# Mutating a minibinder against pyocin activator protein PrtN

The target is pyocin activator protein PrtN: MTTSSLADLLERNLLARYGAPLLCGDDLRSALGYPSVEALRQAIARGTVPVPVFAVEHRRGKFALTKDVAAWLAKLRQGAEFPALS

The starting binder is: PSEAERALERLVEASERFKRASPLPDAQDAVKFGEAFFEQVREGKAKPLAFDAFEDELEDAAEEVRGDPEARRALREFRRALREFRRAWERERQ

Computed backbone of the complex, before any changes:
């Protein structure tokens, strides 16, 4: 399975879980695997969030596309080693 | 020091005054956000998005300290210093 195909599958799974193409707040924290909203806030301050985050005009909070989170997860999985492939 | 460097010094001082003015959780979170942000500024790595996020942190703190006149004054100064720093920072990057 290519990284792009895996990303499409993961995007569908994330959409099923969160119900939205745009994530913020606790949903974004959960999707990225941060242990708390405070940890996500610190990552935003440091610029270390692994996906593009952005503000939406007239809305508080910071947002990421579900598609971008899925792409990031796909890249993480593709980097995993599978000993059975030796 | 540059206009942005002087504005950053005032912003750091305003953050420290606010830290002393309120022990409450949202106030302390805003101060912690600022400390991480100042480190990024000093390393030349600050991003425009972080300014927006910082304003959100200060708005949460504003709601929390609404009934404390001393903390409110310190927060107003902190927010003003952030806006002044943002303007100076943006001018240097043009």
């Amino acid at each position: 399975m290519t990284t792009s195909s895996l990303a499409d599958l993961l995007e569908r799974n994330l959409l099923a879980r969160y119900g939205a193409p745009l994530l913020c707040g606790d949903d974004l924290r959960s999707a990225l695997g941060y242990p708390s909203v405070e940890a996500l806030r610190q990552a935003i301050a440091r610029g270390t969030v692994p996906v593009p985050v952005f503000a939406v005009e007239h809305r508080r909070g910071k947002f990421a596309l579900t598609k971008d989170v899925a792409a990031w997860l796909a890249k993480l999985r593709q980097g995993a080693e599978f000993p059975a492939l030796s | 020091p540059s206009e942005a460097e002087r504005a950053l010094e005032r912003l750091v001082e305003a953050s420290e005054r606010f830290k002393r003015a309120s022990p409450l959780p949202d106030a302390q979170d805003a101060v912690k956000f600022g400390e991480a942000f100042f480190e990024q500024v000093r390393e030349g790595k600050a991003k425009p998005l972080a300014f927006d996020a910082f304003e959100d942190e200060l708005e949460d703190a504003a709601e929390e300290v609404r009934g404390d006149p001393e903390a409110r004054r310190a927060l107003r100064e902190f927010r003003r210093a952030l806006r002044e720093f943002r303007r100076a920072w943006e001018r240097e990057r043009q």

Every structure and binding outcome described here is computed rather than measured.

## A36D

The first design replaces Ala36 in helix 2 of the starting binder, which has no reliable placement on the target. With A36D, the predicted complex is about as strong as before. The binder remains unplaced, so there are no contacts to interpret.

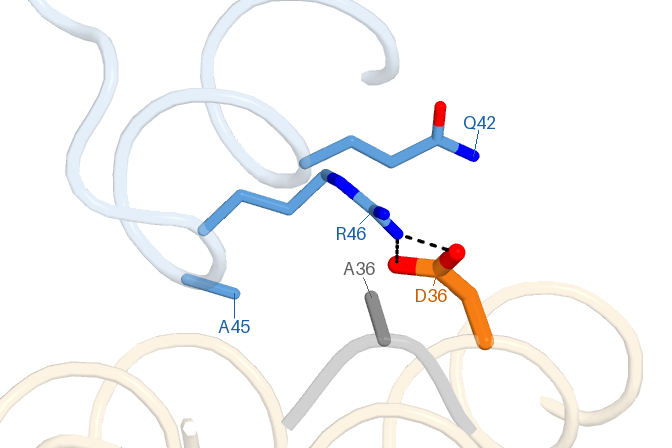
A36D near target Gln42, Ala45 and Arg46, with the old side chain gray, the new one orange and target residues blue. Here and below, any dashes link polar atoms that lie close in one sampled model; a bond that most other predictions lack is treated as absent in the text.

## D29G

Binder Asp29, also in helix 2, likewise has no assignable partners. Per the model, binding improves after D29G, making this design the current lead. The binder now settles into position, although Gly29 makes no consistent contact. Removing a carboxylate near target Glu38 may relieve repulsion.

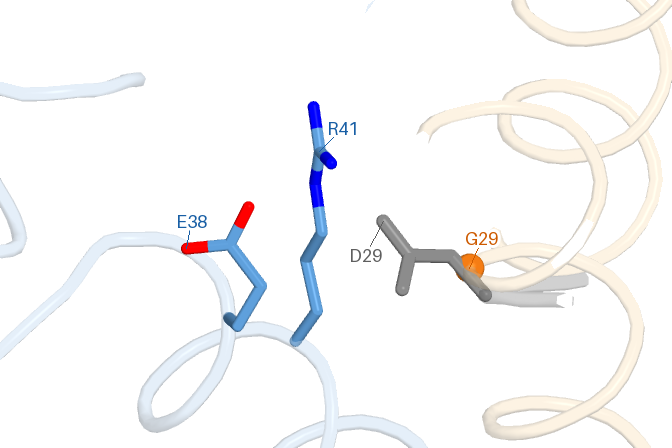
D29G beside target Glu38 and Arg41.

## A36D + L49Y

Binder Ala36 rests against target Arg46, while Leu49, in helix 3, lies on target Val53, Phe54 and Lys62. A36D + L49Y leaves the predicted hold far looser than the current lead's. The binder loses its defined position, and this design alone cannot tell us which mutation is responsible.

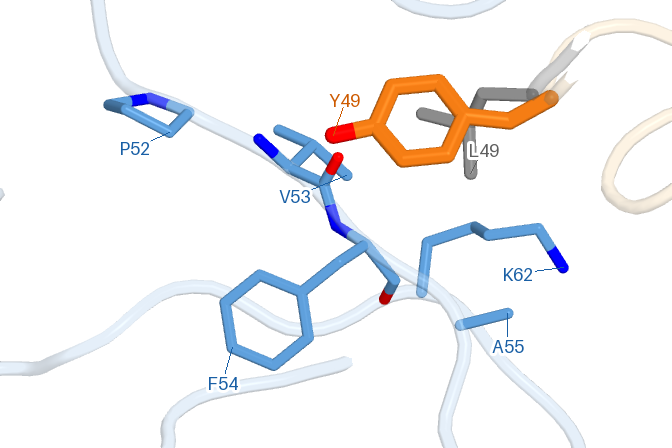
L49Y laid onto the earlier design's pose, near target Val53, Phe54 and Lys62.

## D56E

Asp56, in binder helix 3, makes backbone-mediated hydrogen bonds with target Arg60 and Gly61 and a salt bridge with Lys62. Upon D56E, the complex is predicted to form more readily, and the mutation joins the current lead. Glu56 keeps those interactions and also leans on target Arg60, probably thanks to its extra methylene. That seems to outweigh losing binder Glu59's packing against the same arginine and binder Asp60's salt bridge to target Arg41.

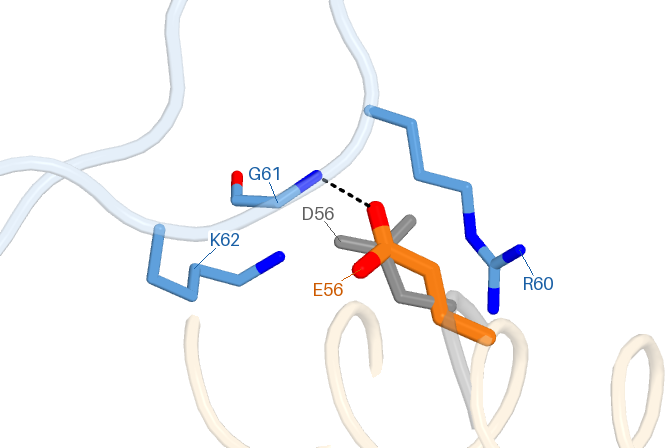
D56E beside target Arg60, Gly61 and Lys62.

## L49Y

Binder Leu49, still against target Val53, Phe54 and Lys62, now changes alone. The prediction classes L49Y as affinity-reducing. Tyr49 keeps target Val53 but trades the others for Ile44. Binder Phe33, Lys47 and Ala53 gain contacts too, so the contacts do not readily explain the decline.

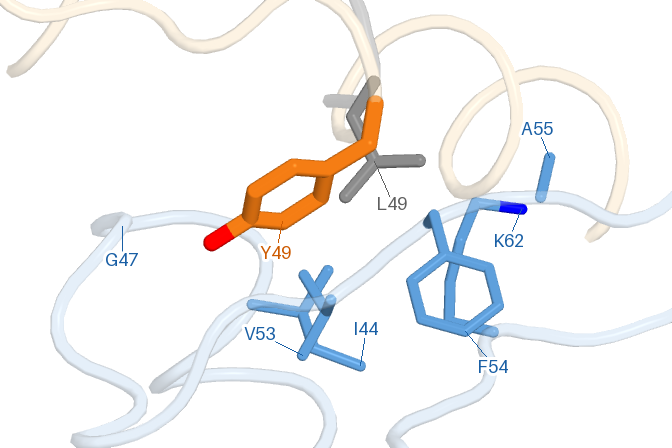
L49Y among target Ile44, Val53, Phe54 and Lys62.

## A36D

In the current lead, binder Ala36 sits against target Arg46. Owing to A36D, the modelled complex weakens greatly, and no dependable arrangement remains. An aspartate near an arginine looks attractive, but stripping water from a carboxylate in a close-packed spot probably costs more than the pairing returns.

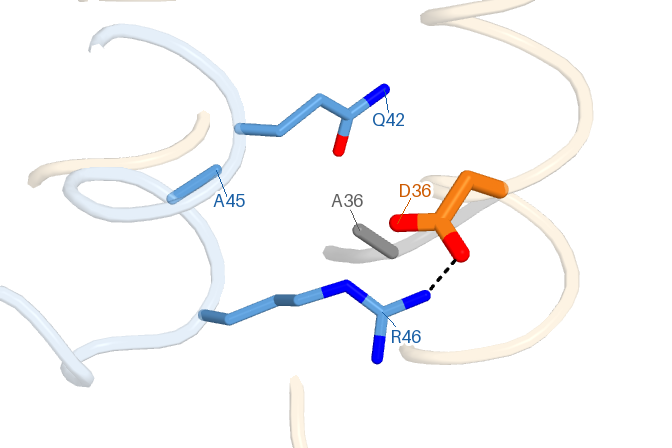
A36D beside target Gln42, Ala45 and Arg46.

## Q40G + L49Y

Gln40, in binder helix 2, lies against target Arg46, and binder Leu49 against target Val53, Phe54 and Lys62. Computed binding rises sharply after Q40G + L49Y, and both mutations enter the current lead.

Gly40 only grazes target Arg46, while Tyr49 covers target Ile44, Gly47 and Val53. Binder Ala50 and Ala53 now meet target Ala45 and Lys62 respectively, although backbone hydrogen bonds to target Gln42 and Arg60 disappear. Since L49Y alone is unfavorable, Q40G makes the difference, at least alongside tyrosine. Removing the glutamine side chain may let the helices settle where the ring fits better.

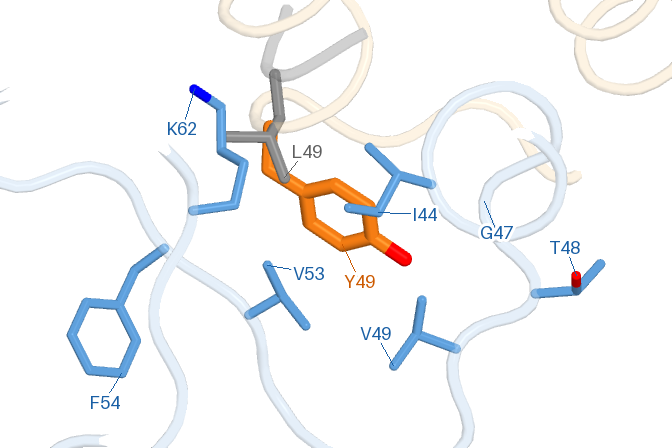
L49Y among target Ile44, Gly47, Val53 and Lys62.

## K45A + A50L

Binder Lys45, in a loop, brushes target Arg46, Gly47 and Thr48, and Ala50 in helix 3 abuts target Ala45. K45A + A50L leaves the expected grip much looser. The binder has no settled position. Leucine may be too large here, but the loop mutation could also matter.

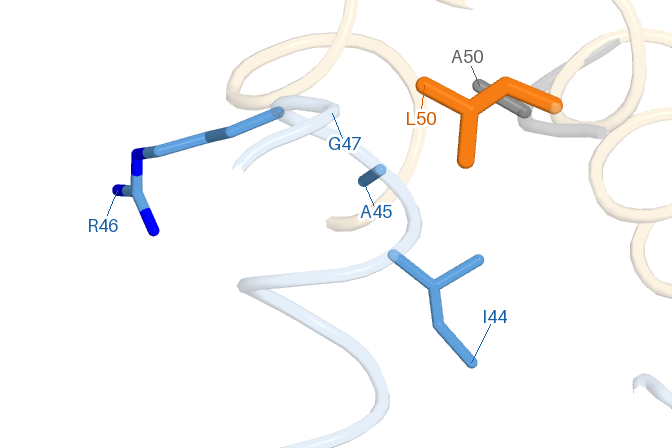
A50L laid onto the earlier design's pose, near target Ile44, Ala45, Arg46 and Gly47.

## Y49W + A50V

Binder Tyr49 spans target Ile44, Gly47 and Val53, and its neighbor Ala50 touches target Ala45. Upon Y49W + A50V, the modelled complex forms less readily. Val50 keeps its partner, but Trp49 shifts to target Pro52 and Val53, and binder Glu59 loses its salt bridge to target Arg60. The added bulk seems to nudge the binder out of register.

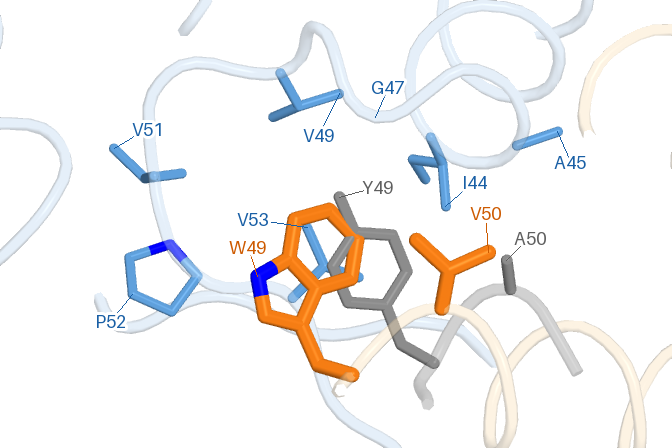
Y49W + A50V near target Ile44, Ala45, Pro52 and Val53.

## A53Y + E56L

In binder helix 3, Ala53 touches target Lys62, and Glu56 engages target Arg60, Gly61 and Lys62. A53Y + E56L is predicted to be strongly affinity-reducing. Tyr53 reaches target Ile44 and hydrogen-bonds to the backbone of Phe54 and Gly61, but binder Leu56 finds no lasting partner. The new bonds probably cannot replace the glutamate's polar anchoring.

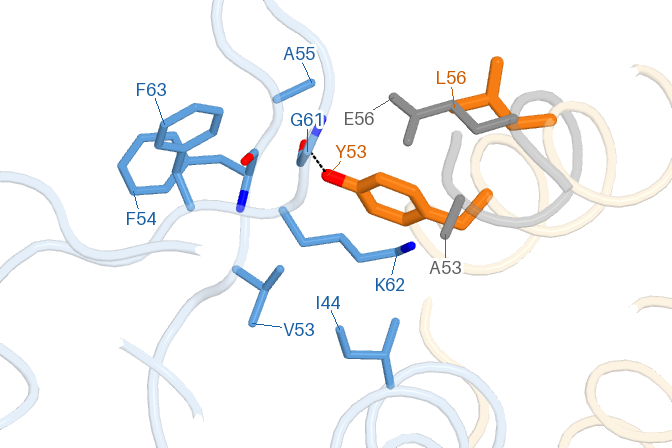
A53Y + E56L near target Ile44, Phe54, Gly61 and Lys62.

## F33E + A50S

Phe33, in binder helix 2, lies across target Arg41 and Ala45, and binder Ala50 shares the latter. Owing to F33E + A50S, the predicted complex weakens markedly. Glu33 loses target Arg41 despite their opposite charges, while Ser50 hydrogen-bonds to the target backbone at Ile44 and Ala45. This patch may prefer nonpolar cover, though the two effects cannot be separated.

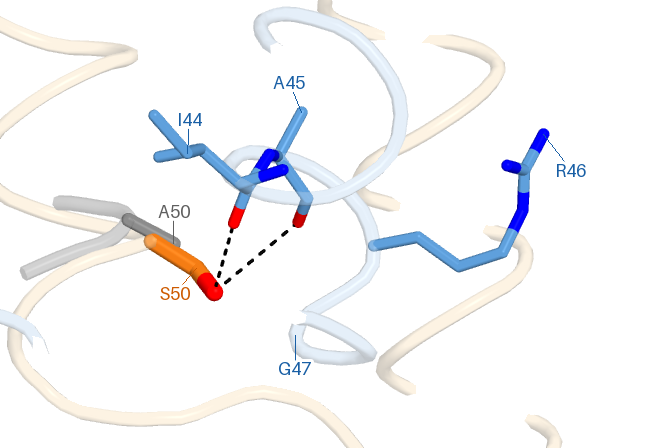
A50S beside target Ile44, Ala45, Arg46 and Gly47.

## Y49Q + D52W

Binder Tyr49 covers target Ile44, Gly47 and Val53, and Asp52, a turn further along, touches target Ala55. Per the model, binding falls below the current lead's after Y49Q + D52W. Trp52 spreads over target Val53, Phe54, Ala55 and Lys62, but Gln49 only skims the surface and binder Ala50 leaves target Ala45. The new ring apparently does not compensate for the lost one.

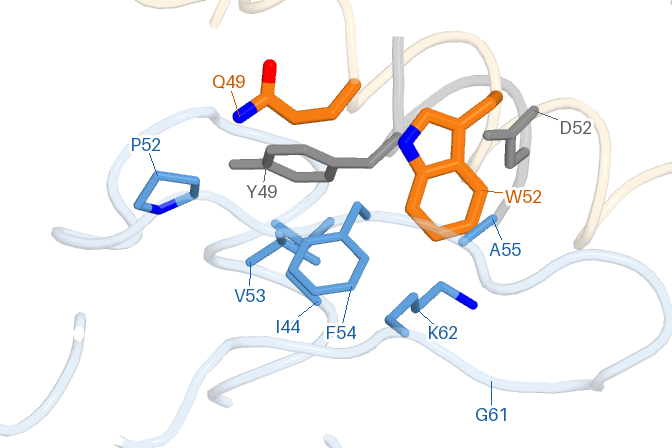
Y49Q + D52W near target Val53, Phe54, Ala55 and Lys62.

## A36L

Binder Ala36 offers its methyl group to target Arg46. A36L leaves the predicted hold about as it was, and the current lead stands. Leu36 reaches target Gln42 and Ala45 as well as Arg46. Since a larger side chain fits, aspartate's trouble here is more likely charge than size.

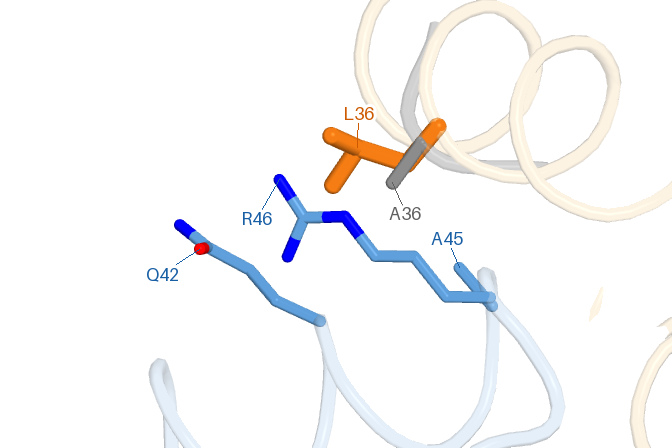
A36L beside target Gln42, Ala45 and Arg46.

## G40I + E56Q

Binder Gly40 scarcely meets target Arg46, while binder Glu56 holds the target loop from Arg60 to Lys62. Upon G40I + E56Q, the complex is expected to form far less readily. No clear docking emerges. Restored bulk at position 40 and lost charge at 56 are both plausible causes.

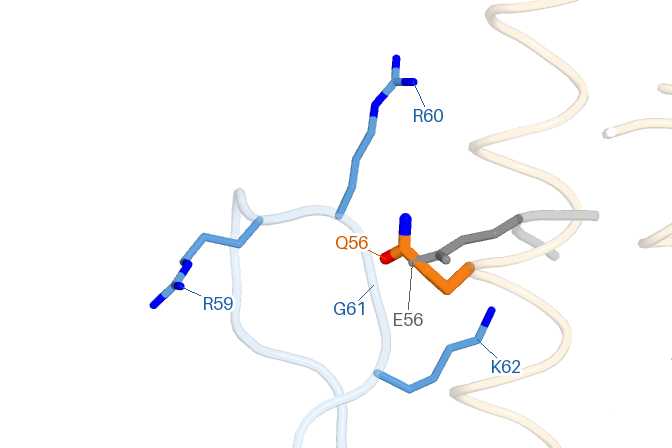
E56Q near target Arg59, Arg60, Gly61 and Lys62.

## Y49Q + A50I

Binder Tyr49 and Ala50 together cover target Ile44, Ala45, Gly47 and Val53. The model classes Y49Q + A50I as affinity-reducing. Ile50 still meets target Ala45, but Gln49 hardly reaches target Val53, and binder Ala36 parts from target Arg46. Losing the ring may explain this, with a possible contribution from the bulkier isoleucine.

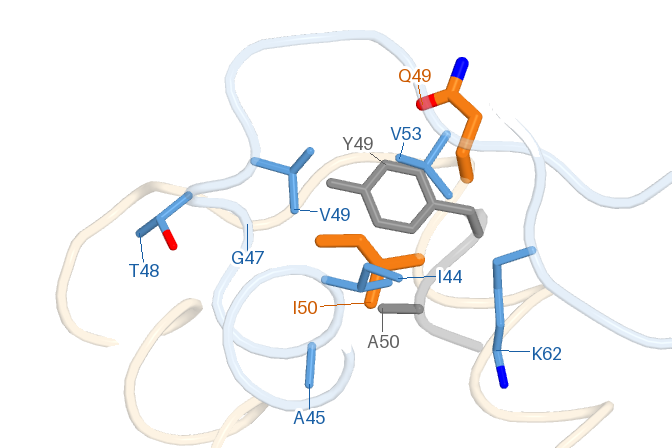
Y49Q + A50I near target Ile44, Ala45, Gly47 and Val53.

## G40E + A46Y

Binder Gly40 and loop residue Ala46 both lightly touch target Arg46. Owing to G40E + A46Y, the computed complex weakens severely, and the binder can no longer be placed reliably. Either larger side chain could crowd that arginine, whatever attraction the glutamate offers.

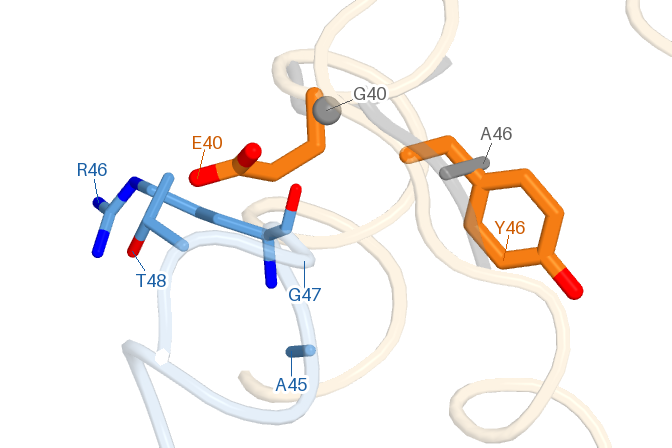
G40E + A46Y laid onto the earlier design's pose, near target Ala45, Arg46, Gly47 and Thr48.

## F33Y

Binder Phe33 rests its ring on target Arg41 and Ala45. Predicted binding moves neither up nor down appreciably after F33Y, so phenylalanine stays. Tyr33 has the same partners, suggesting that the ring does the work and the hydroxyl adds little.

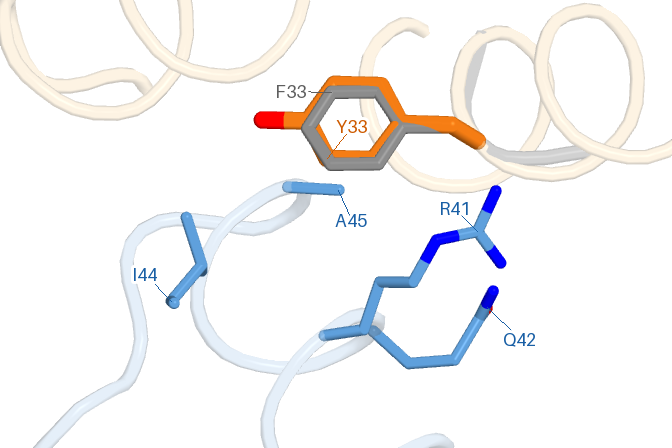
F33Y beside target Arg41, Gln42, Ile44 and Ala45.

## Y49E

Binder Tyr49, on target Ile44, Gly47 and Val53, is the only residue changed here. Y49E leaves the modelled hold looser than the current lead's. Glu49 retains only Val53 of those partners, probably because a carboxylate is a poor match for this largely nonpolar surface.

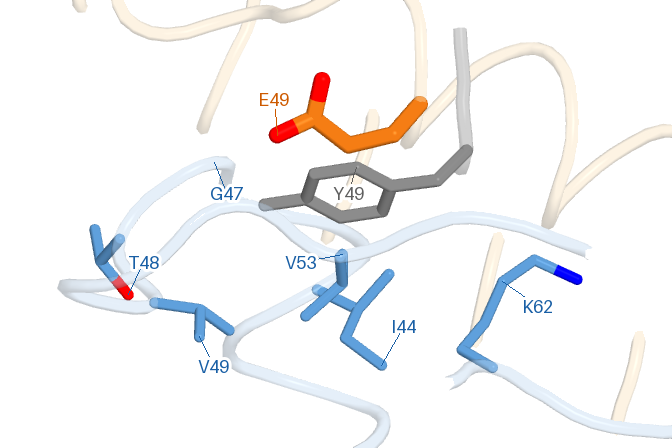
Y49E near target Ile44, Gly47 and Val53.

## Y49L + E57L

Binder Tyr49, against target Ile44, Gly47 and Val53, reverts to leucine, and Glu57 in helix 3, salt-bridged to target Arg41, becomes leucine too. Upon Y49L + E57L, the predicted complex forms less readily. Leu49 returns to target Val53, Phe54 and Lys62, Leu57 touches target Arg41 without pairing charges, and binder Ala50 and Ala53 lose their contacts. Either mutation could account for the decline.

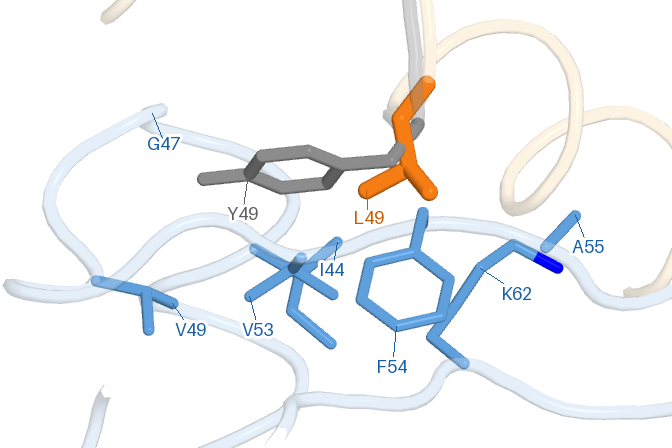
Y49L among target Ile44, Val53, Phe54 and Lys62.

## D29G + Q40G + L49Y + D56E

The best design overall carries these four mutations: PSEAERALERLVEASERFKRASPLPDAQGAVKFGEAFFEGVREGKAKPYAFDAFEEELEDAAEEVRGDPEARRALREFRRALREFRRAWERERQ

It is predicted to bind far better than the starting binder, with a well-defined interface.

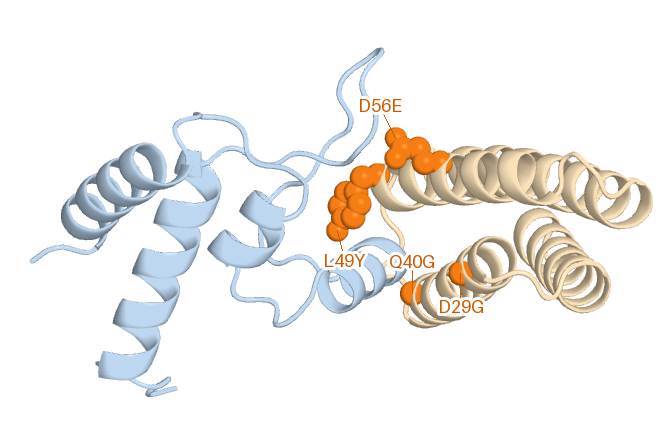
The whole final complex, with the target pale blue, the binder pale orange and side chains that differ from the start as orange spheres.

## What PrtN wants from a binder

The predictions favor a close nonpolar fit around target Ile44, Ala45 and Val53, bordered by salt bridges. The binder supplies that fit with phenylalanine or tyrosine at 33, alanine or leucine at 36, and tyrosine at 49, provided glycine occupies 40. Glycine also outperforms aspartate at binder position 29, whose backbone ends up hydrogen-bonded to target Arg41. Alanine is the safest choice at 50 and 53, although alternatives appear only in paired mutations.

Around this patch, the predictions favor acidic side chains facing the target's basic ones. Glutamate at binder position 56 suits the target's Arg60 to Lys62 loop better than aspartate. Binder Glu39 pairs with target Arg46, binder Glu57 with target Arg41, and binder Glu59 and Asp60 with target Arg60, while binder Lys32 answers target Glu38. None of these other bridges is tested alone.

The clearest things to avoid are aspartate at 36 and glutamate at 49. Paired mutations also caution against bulk at 40 or 50, losing the ring at 33, and neutralizing 56. Extra contacts alone are a poor guide to predicted binding, and removing a side chain can do more than adding one.